Editing a minibinder against a DNA-binding protein

The target is a DNA-binding protein, or possibly one domain of it: MEIPEFSEIKQELSELKTMIAADKSSKDFDDLFPSLWYNDEECWKKKGGMAFSTYRSNRYYQCKGGIPDAKVGGRKVWSRDSVMEWVKLSDSELPEYHKKYKTGAKQR

Starting binder: SSKKAKEIRKDLFEIAKSAPKESPDEIIKSVKRNIKRIKNLPDKEEKEELVHLLMAIGKALIKLYKKRYSGKEYKKIKRKIKKLRMELFRLL

This is the structural model for those sequences.
Amino acid sequence: MEIPEFSEIKQELSELKTMIAADKSSKDFDDLFPSLWYNDEECWKKKGGMAFSTYRSNRYYQCKGGIPDAKVGGRKVWSRDSVMEWVKLSDSELPEYHKKYKTGAKQR
Amino acid sequence: SSKKAKEIRKDLFEIAKSAPKESPDEIIKSVKRNIKRIKNLPDKEEKEELVHLLMAIGKALIKLYKKRYSGKEYKKIKRKIKKLRMELFRLL
């Protein structure tokens, strides 16, 4: 790694401030959610925090309780909006979420 | 207003200020520490503001490091920071 010159450091700090302000206000998440549709494994990766085998066996922790937004080639898929809403949910928010979408999923 | 949230906000700006002079590994360690501090905040509004701030800092770090690193090294750094930005998104 090369040590930057003092003037280069000042410019980089100015550019960082500008980028931070612009990105904070835009709230653009396309880099995190580039696809329109997500399968069950992709949903699991976005959610994090459990093994895939645990995720697959427990509808309660799955996006929309395992009820897909669509099927593509017979495979269940969920929309970007559904995944974005769902990944942000804490465990305490899951009961109301499952009620909202009438999933019937229960915590075991 | 929360004293803890103000301390975290100050520390987040220090990450941005330090980034040109510190190694990516040290900056990533600092980001990880602050994700935990933000997660533990009780106030939702303060938490969301700090999440958005740190997500923005993370994106700026990717642009900074793109100028300084290439090939596999940049890809490794970018992947680590994107993973942390996803952790932050989950807190919203």

Every structure and outcome here is a computed prediction, with no binding measurement behind it.

1. Where does the binder's p.Arg9Val variant land relative to the reference, the best design so far? Below it in predicted binding, so the starting design remains the reference. Arg9, on binder helix 1, lies near the target's Lys24, and valine removes that pairing of positive charges. Yet the variant cannot be placed reliably on the target, so contacts do not explain the decline.

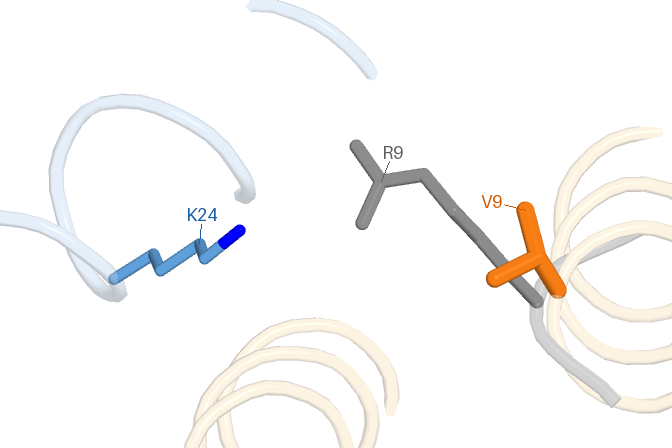
The p.Arg9Val variant is overlaid on the earlier pose near target Lys24, with the old side chain gray, the new one orange and the target residue blue. Only one of the repeated predictions is pictured each time, with dashes for its possible hydrogen bonds; some don't hold up in repeat predictions, and the text doesn't count them.

2. Would p.Arg9Val with p.Glu26Lys help or hurt the interaction? Hurt, the prediction says. Val9 now rests against target Leu13, while position 26, on binder helix 2, makes no lasting contact with either charge. The binder shifts: its Arg85 gains a hydrogen bond to the backbone of target Asp28, but its Ala56 leaves target Ile20 and its Lys59 loses a salt bridge to target Asp23. These losses may outweigh the gains.

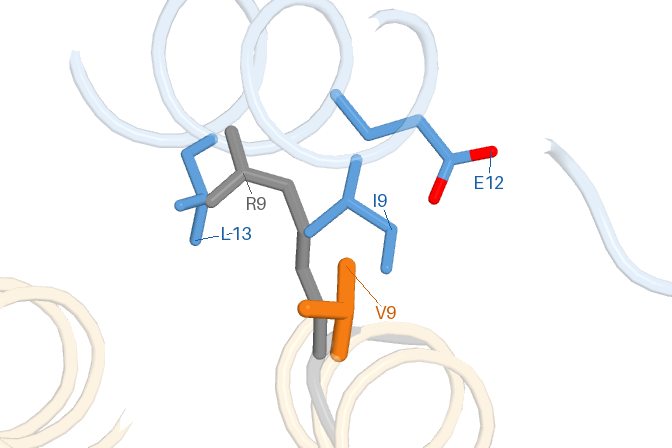
The p.Arg9Val edit appears with target Ile9, Glu12 and Leu13, the old binder overlaid on the new pose.

3. Does p.Met55Lys reduce the binder's affinity for the target? Yes, predicted affinity falls sharply. Met55, on binder helix 3, lies against target Phe29, and the lysine variant finds no dependable binding arrangement. A charged tip is costly to shield from water, which probably makes lysine a poor substitute in this nonpolar contact.

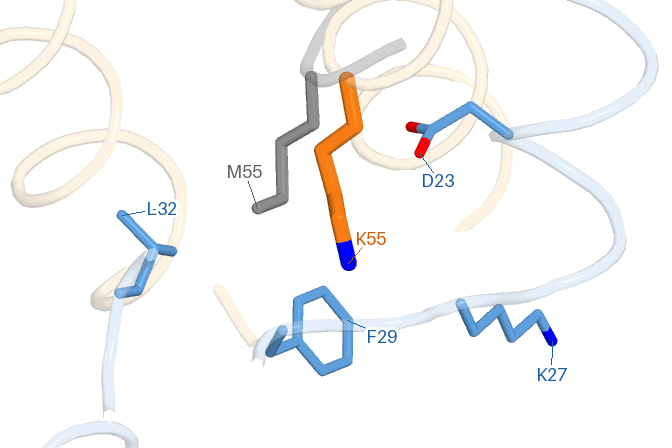
The p.Met55Lys variant is overlaid on the earlier pose beside target Asp23, Lys27, Phe29 and Leu32.

4. Up, down or flat: how does p.Ile57Glu with p.Arg85Trp affect binding? Far down, as modelled. In the reference, binder Ile57 meets target Ile20, and Arg85 on binder helix 4 forms a salt bridge with target Asp31. The variant's placement is uncertain. Charging a hydrophobic contact and removing an ion pair could each be harmful, and this trial cannot separate them.

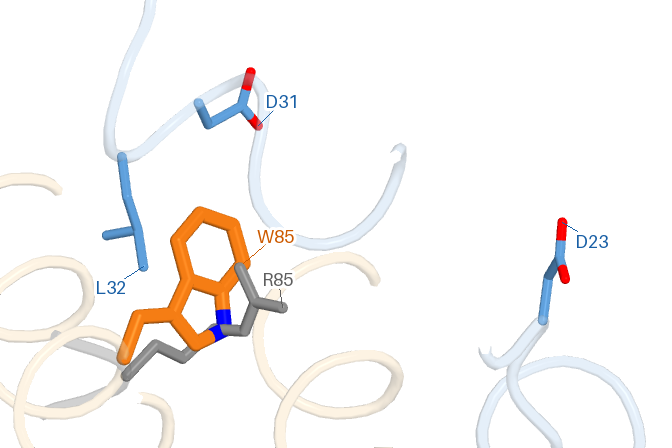
The p.Arg85Trp edit is shown with target Asp23, Asp31 and Leu32.

5. Where does p.Lys82Arg with p.Arg90Tyr land relative to the reference? Far below it in predicted binding. Binder Lys82 hydrogen-bonds to the backbone of target Asp31, and binder Arg90 to that of target Lys45, Lys46 and Lys47. No convincing complex emerges after the edits. Tyrosine cannot reproduce arginine's spread of hydrogen-bond donors, a plausible cause, though the milder edit at 82 may contribute.

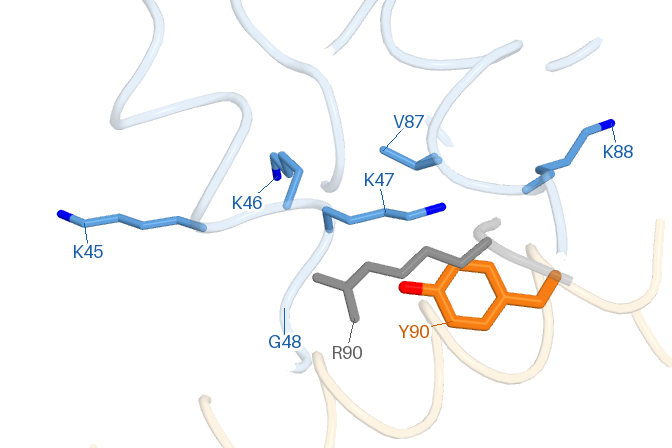
The p.Arg90Tyr edit is shown with target Lys45 through Gly48, Val87 and Lys88.

6. Would p.Lys59Ile with p.Leu61Arg help or hurt? Hurt, by the prediction. Binder position 59 gives up its salt bridge to target Asp23, and position 61 its faint contact with target Leu16. Neither replacement engages the target steadily. The binder moves, bringing its Lys82 and Arg85 against target Leu32 while its Phe89 leaves that residue and its Ala56 leaves target Ile20. The new contacts apparently do not compensate.

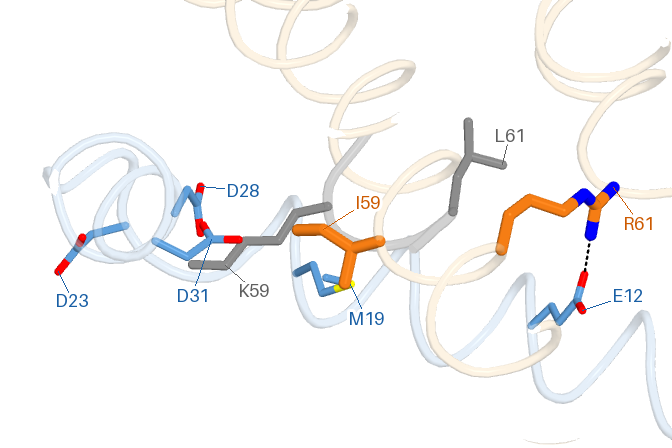
The p.Lys59Ile and p.Leu61Arg edits appear with target Glu12, Met19, Asp23, Asp28 and Asp31.

7. Does p.Lys17Glu reduce affinity? No, predicted affinity increases, and this variant becomes the reference. The original lysine on binder helix 1 only grazes target Leu13, whereas glutamate forms a salt bridge with the target's own Lys17. Offering an opposite charge probably accounts for the gain, although binder Arg85 also picks up a contact with target Leu32.

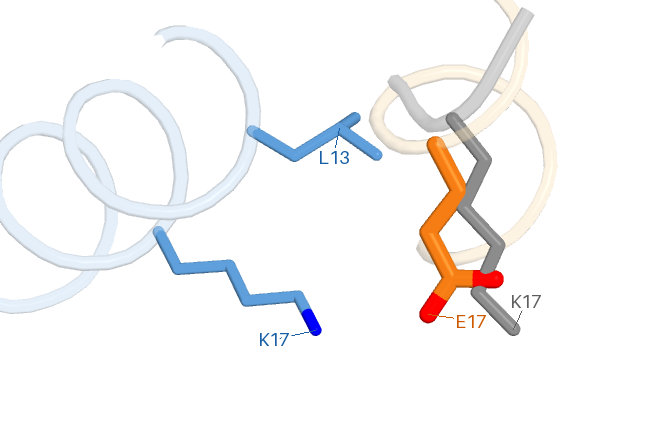
The binder's p.Lys17Glu edit is shown with target Leu13 and Lys17.

8. Does binding go up, go down or stay flat with p.Glu49Tyr and p.His52Gln? Down, as computed. On binder helix 3, Glu49 has a salt bridge to target Lys24, which tyrosine replaces with uncharged packing. Binder His52 rests on target Lys27, while glutamine merely brushes target Lys24. Either edit could loosen the hold on these lysines.

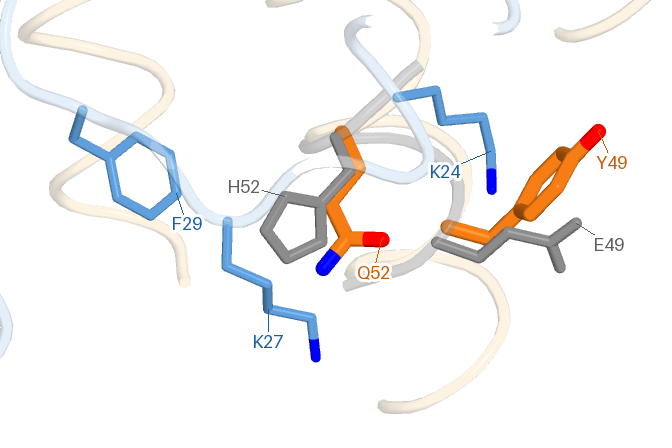
The p.His52Gln and p.Glu49Tyr edits appear with target Lys24, Lys27 and Phe29.

9. Where does p.Leu53Met land relative to the reference? Far below it in modelled binding. Leu53, on binder helix 3, lies against target Lys24, but methionine settles on target Ile20 instead. Binder His52 and Lys59 also lose their packing against target Lys27 and Asp23, respectively. Trading a branched side chain for a longer, flexible one seems to unsettle its neighbors, even though both are hydrophobic.

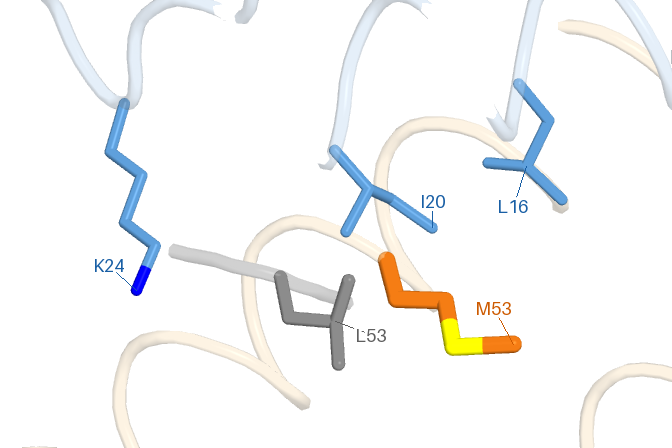
The p.Leu53Met edit is shown with target Leu16, Ile20 and Lys24.

10. Would p.Pro20Ile with p.Leu53Asp help or hurt? Help, in the prediction, and both edits enter the reference. On binder helix 1, Pro20 touches target Leu13 and Leu16, while isoleucine reaches target Ile9, Glu12 and Leu13. Binder Asp53 keeps leucine's packing against target Lys24 and adds a salt bridge to it. Some packing disappears elsewhere, including binder Leu64 on target Leu16. The benefit could come from the nonpolar fit, the charge pair or both.

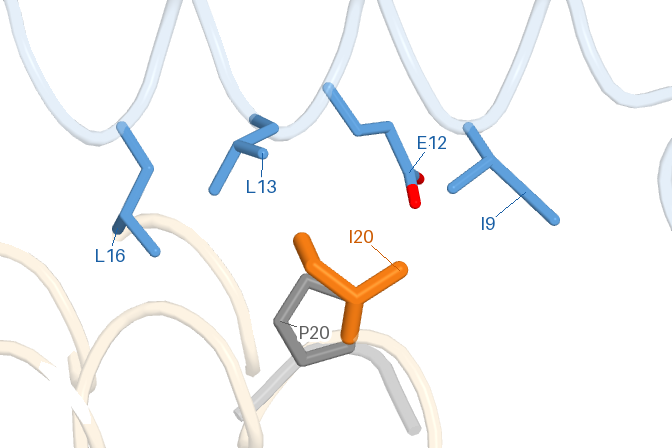
The p.Pro20Ile edit is shown with target Ile9, Glu12, Leu13 and Leu16.

11. Does p.Met86Leu with p.Phe89Asn reduce affinity? Yes, expected affinity drops steeply. On binder helix 4, Phe89 nestles among target Phe29, Leu32, Phe33, Met84, Val87 and Lys88, with binder Met86 also covering Leu32 and Phe33. The variant has no trustworthy pose. Small, polar asparagine probably cannot fill this largely hydrophobic site, though leucine at 86 may share the blame.

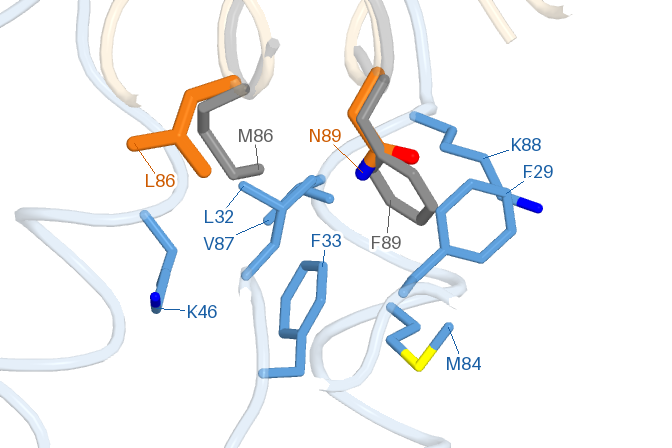
The p.Phe89Asn and p.Met86Leu edits are overlaid on the earlier pose near target Phe29, Leu32, Phe33, Met84 and Val87.

12. Up, down or flat: what does p.Ala16Val with p.Lys63Phe do to binding? Up, as predicted, and the reference takes on both. Binder Ala16 scarcely reaches target Leu16 and Ile20, while the larger valine sits against both. Binder Phe63 meets target Met19 as lysine did, but with an uncharged ring. Binder Leu64 regains target Leu16, and binder Ala56 loses target Lys24. Together the edits appear to cover the target helix's nonpolar face better.

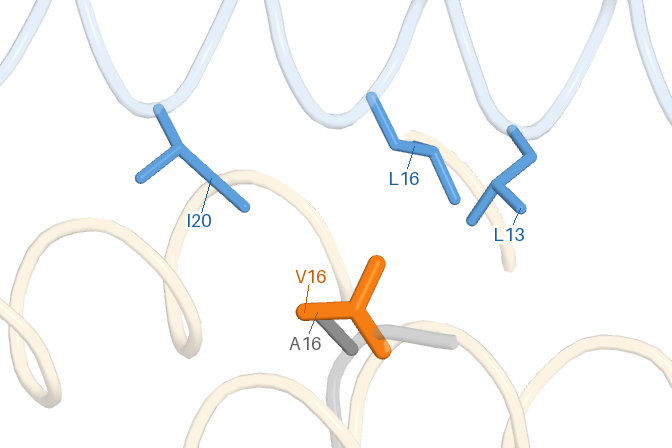
The p.Ala16Val edit is shown with target Leu13, Leu16 and Ile20.

13. Where does p.Glu49Lys with p.Arg90Gln land relative to the reference? Far below it in computed binding. Binder Glu49 has no stable target contact by now, but binder Arg90 hydrogen-bonds to the backbone of target Lys46 and Lys47. The variant's position is unresolved. Shorter, neutral glutamine may miss those bonds, and lysine at 49 may be repelled by the target's nearby lysines.

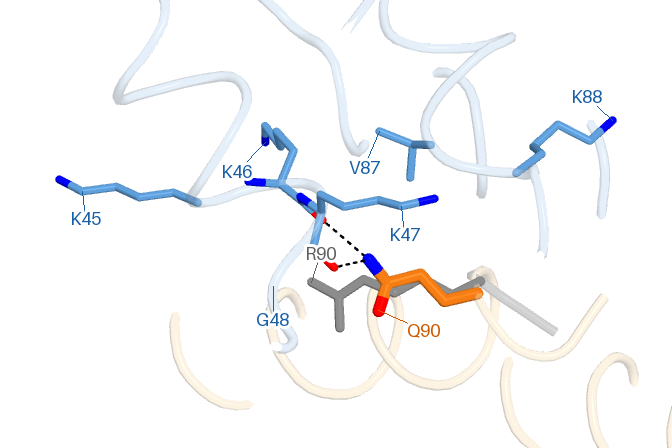
The p.Arg90Gln edit is shown with target Lys45 through Gly48, Val87 and Lys88.

14. Would p.Arg68Gln with p.Leu92Phe help or hurt? Hurt badly, according to the prediction. At the binder's tail, Phe92 lies against target Phe29 and Lys88, which leucine only skims. However, binder position 68 loses its salt bridge to target Glu12, and binder Lys59 its hydrogen bond to the backbone of target Asp28. The lost polar contacts may matter more than the added packing, though the bulky ring could carry its own cost.

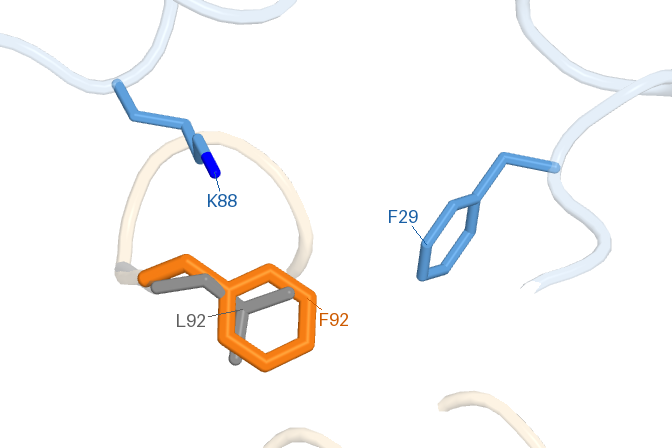
The p.Leu92Phe edit is shown with target Phe29 and Lys88.

15. Does p.Arg68Val with p.Met86Glu reduce affinity? Yes, modelled affinity decreases greatly. Valine cannot keep binder Arg68's salt bridge to target Glu12, and glutamate puts a charge where binder Met86 touches target Leu32, Phe33 and Val87. Both are plausible causes, but no reliable complex is available to show the new contacts.

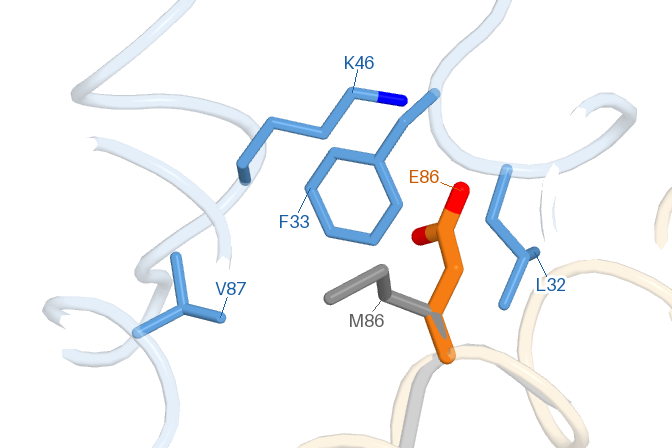
The p.Met86Glu edit is overlaid on the earlier pose beside target Leu32, Phe33, Lys46 and Val87.

16. Is binding up, down or flat with p.Asp53Tyr? Down, as predicted. Binder Tyr53 lies against target Ile20 and Lys24 but cannot form aspartate's salt bridge to that lysine. Binder Phe13 and Leu92 gain packing too, so the decline suggests that the charge pair is worth more than extra contact surface.

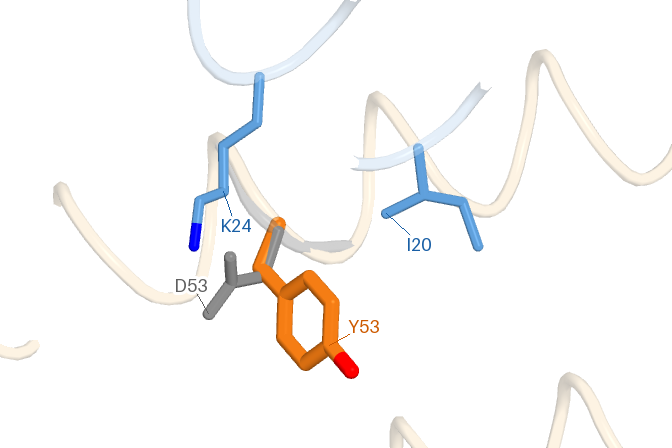
The p.Asp53Tyr edit is shown with target Ile20 and Lys24.

17. Where does p.Lys59Glu with p.Lys82Tyr land relative to the reference? Far below it in expected binding. Binder Lys59 pairs with target Asp23 and bonds to the backbone of target Asp28, while binder Lys82 bonds to that of target Asp31. The variant settles into no clear pose. Removing positive charges and adding a negative one probably suits this acidic stretch poorly.

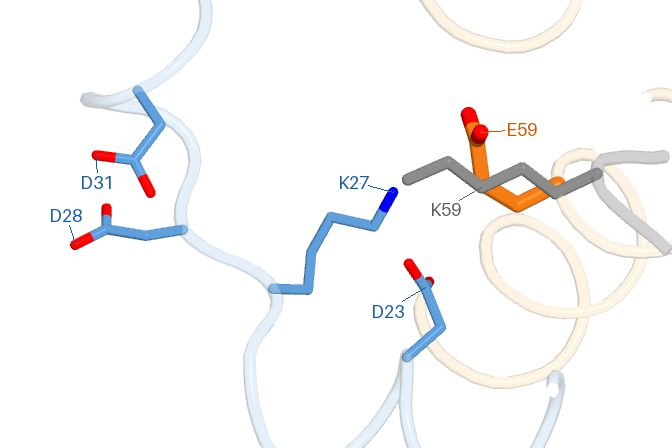
The p.Lys59Glu edit is shown with target Asp23, Lys27, Asp28 and Asp31.

18. Would p.Asp53Glu help or hurt? Neither, really: predicted binding is about the same, and the reference keeps aspartate. Binder Glu53 preserves both the packing and the salt bridge with target Lys24, and binder Ala56 regains contact with that lysine. Charge seems to matter more here than exact length.

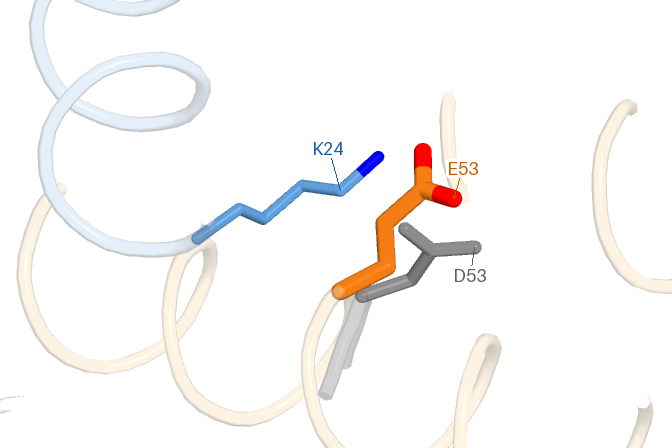
The p.Asp53Glu edit is shown with target Lys24.

The best design overall carries p.Ala16Val, p.Lys17Glu, p.Pro20Ile, p.Leu53Asp and p.Lys63Phe, and is predicted to bind far better than the start, with a confidently modelled interface.

Final binder: SSKKAKEIRKDLFEIVESAIKESPDEIIKSVKRNIKRIKNLPDKEEKEELVHDLMAIGKALIFLYKKRYSGKEYKKIKRKIKKLRMELFRLL

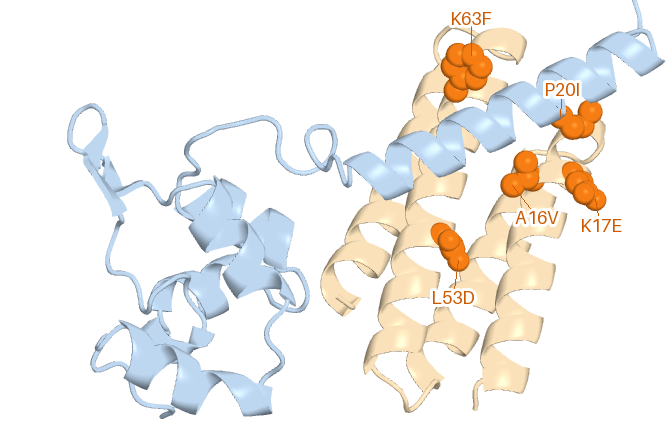
The whole final complex shows the target in pale blue and the binder in pale orange, with side chains that differ from the start as orange spheres.

The predictions favor a binder that covers two nonpolar areas of this target. Along the target helix from Ile9 to Ile20, they favor hydrophobic side chains such as binder Val16, Ile20, Ile57, Phe63 and Leu64, although the gains at 16, 20 and 63 all come from paired edits. Around target Phe29, Leu32, Phe33 and Val87, they favor the binder's aromatic Phe89, supported by Met55 and Met86.

Around these areas, the predictions favor matched charges: an acid at binder position 53 for target Lys24, and basic residues at 59, 68 and 85 for target Asp23, Glu12 and Asp31. Glutamate at binder position 17 helps on its own, though its salt bridge comes and goes, and in the final complex it rests on target Leu13 instead. Binder Lys82 and Arg90 appear worth keeping for their bonds to the target backbone. The predictions disfavor charged or small polar residues in the hydrophobic contacts, methionine or tyrosine at 53, valine at 9, and added packing that comes at the expense of a salt bridge.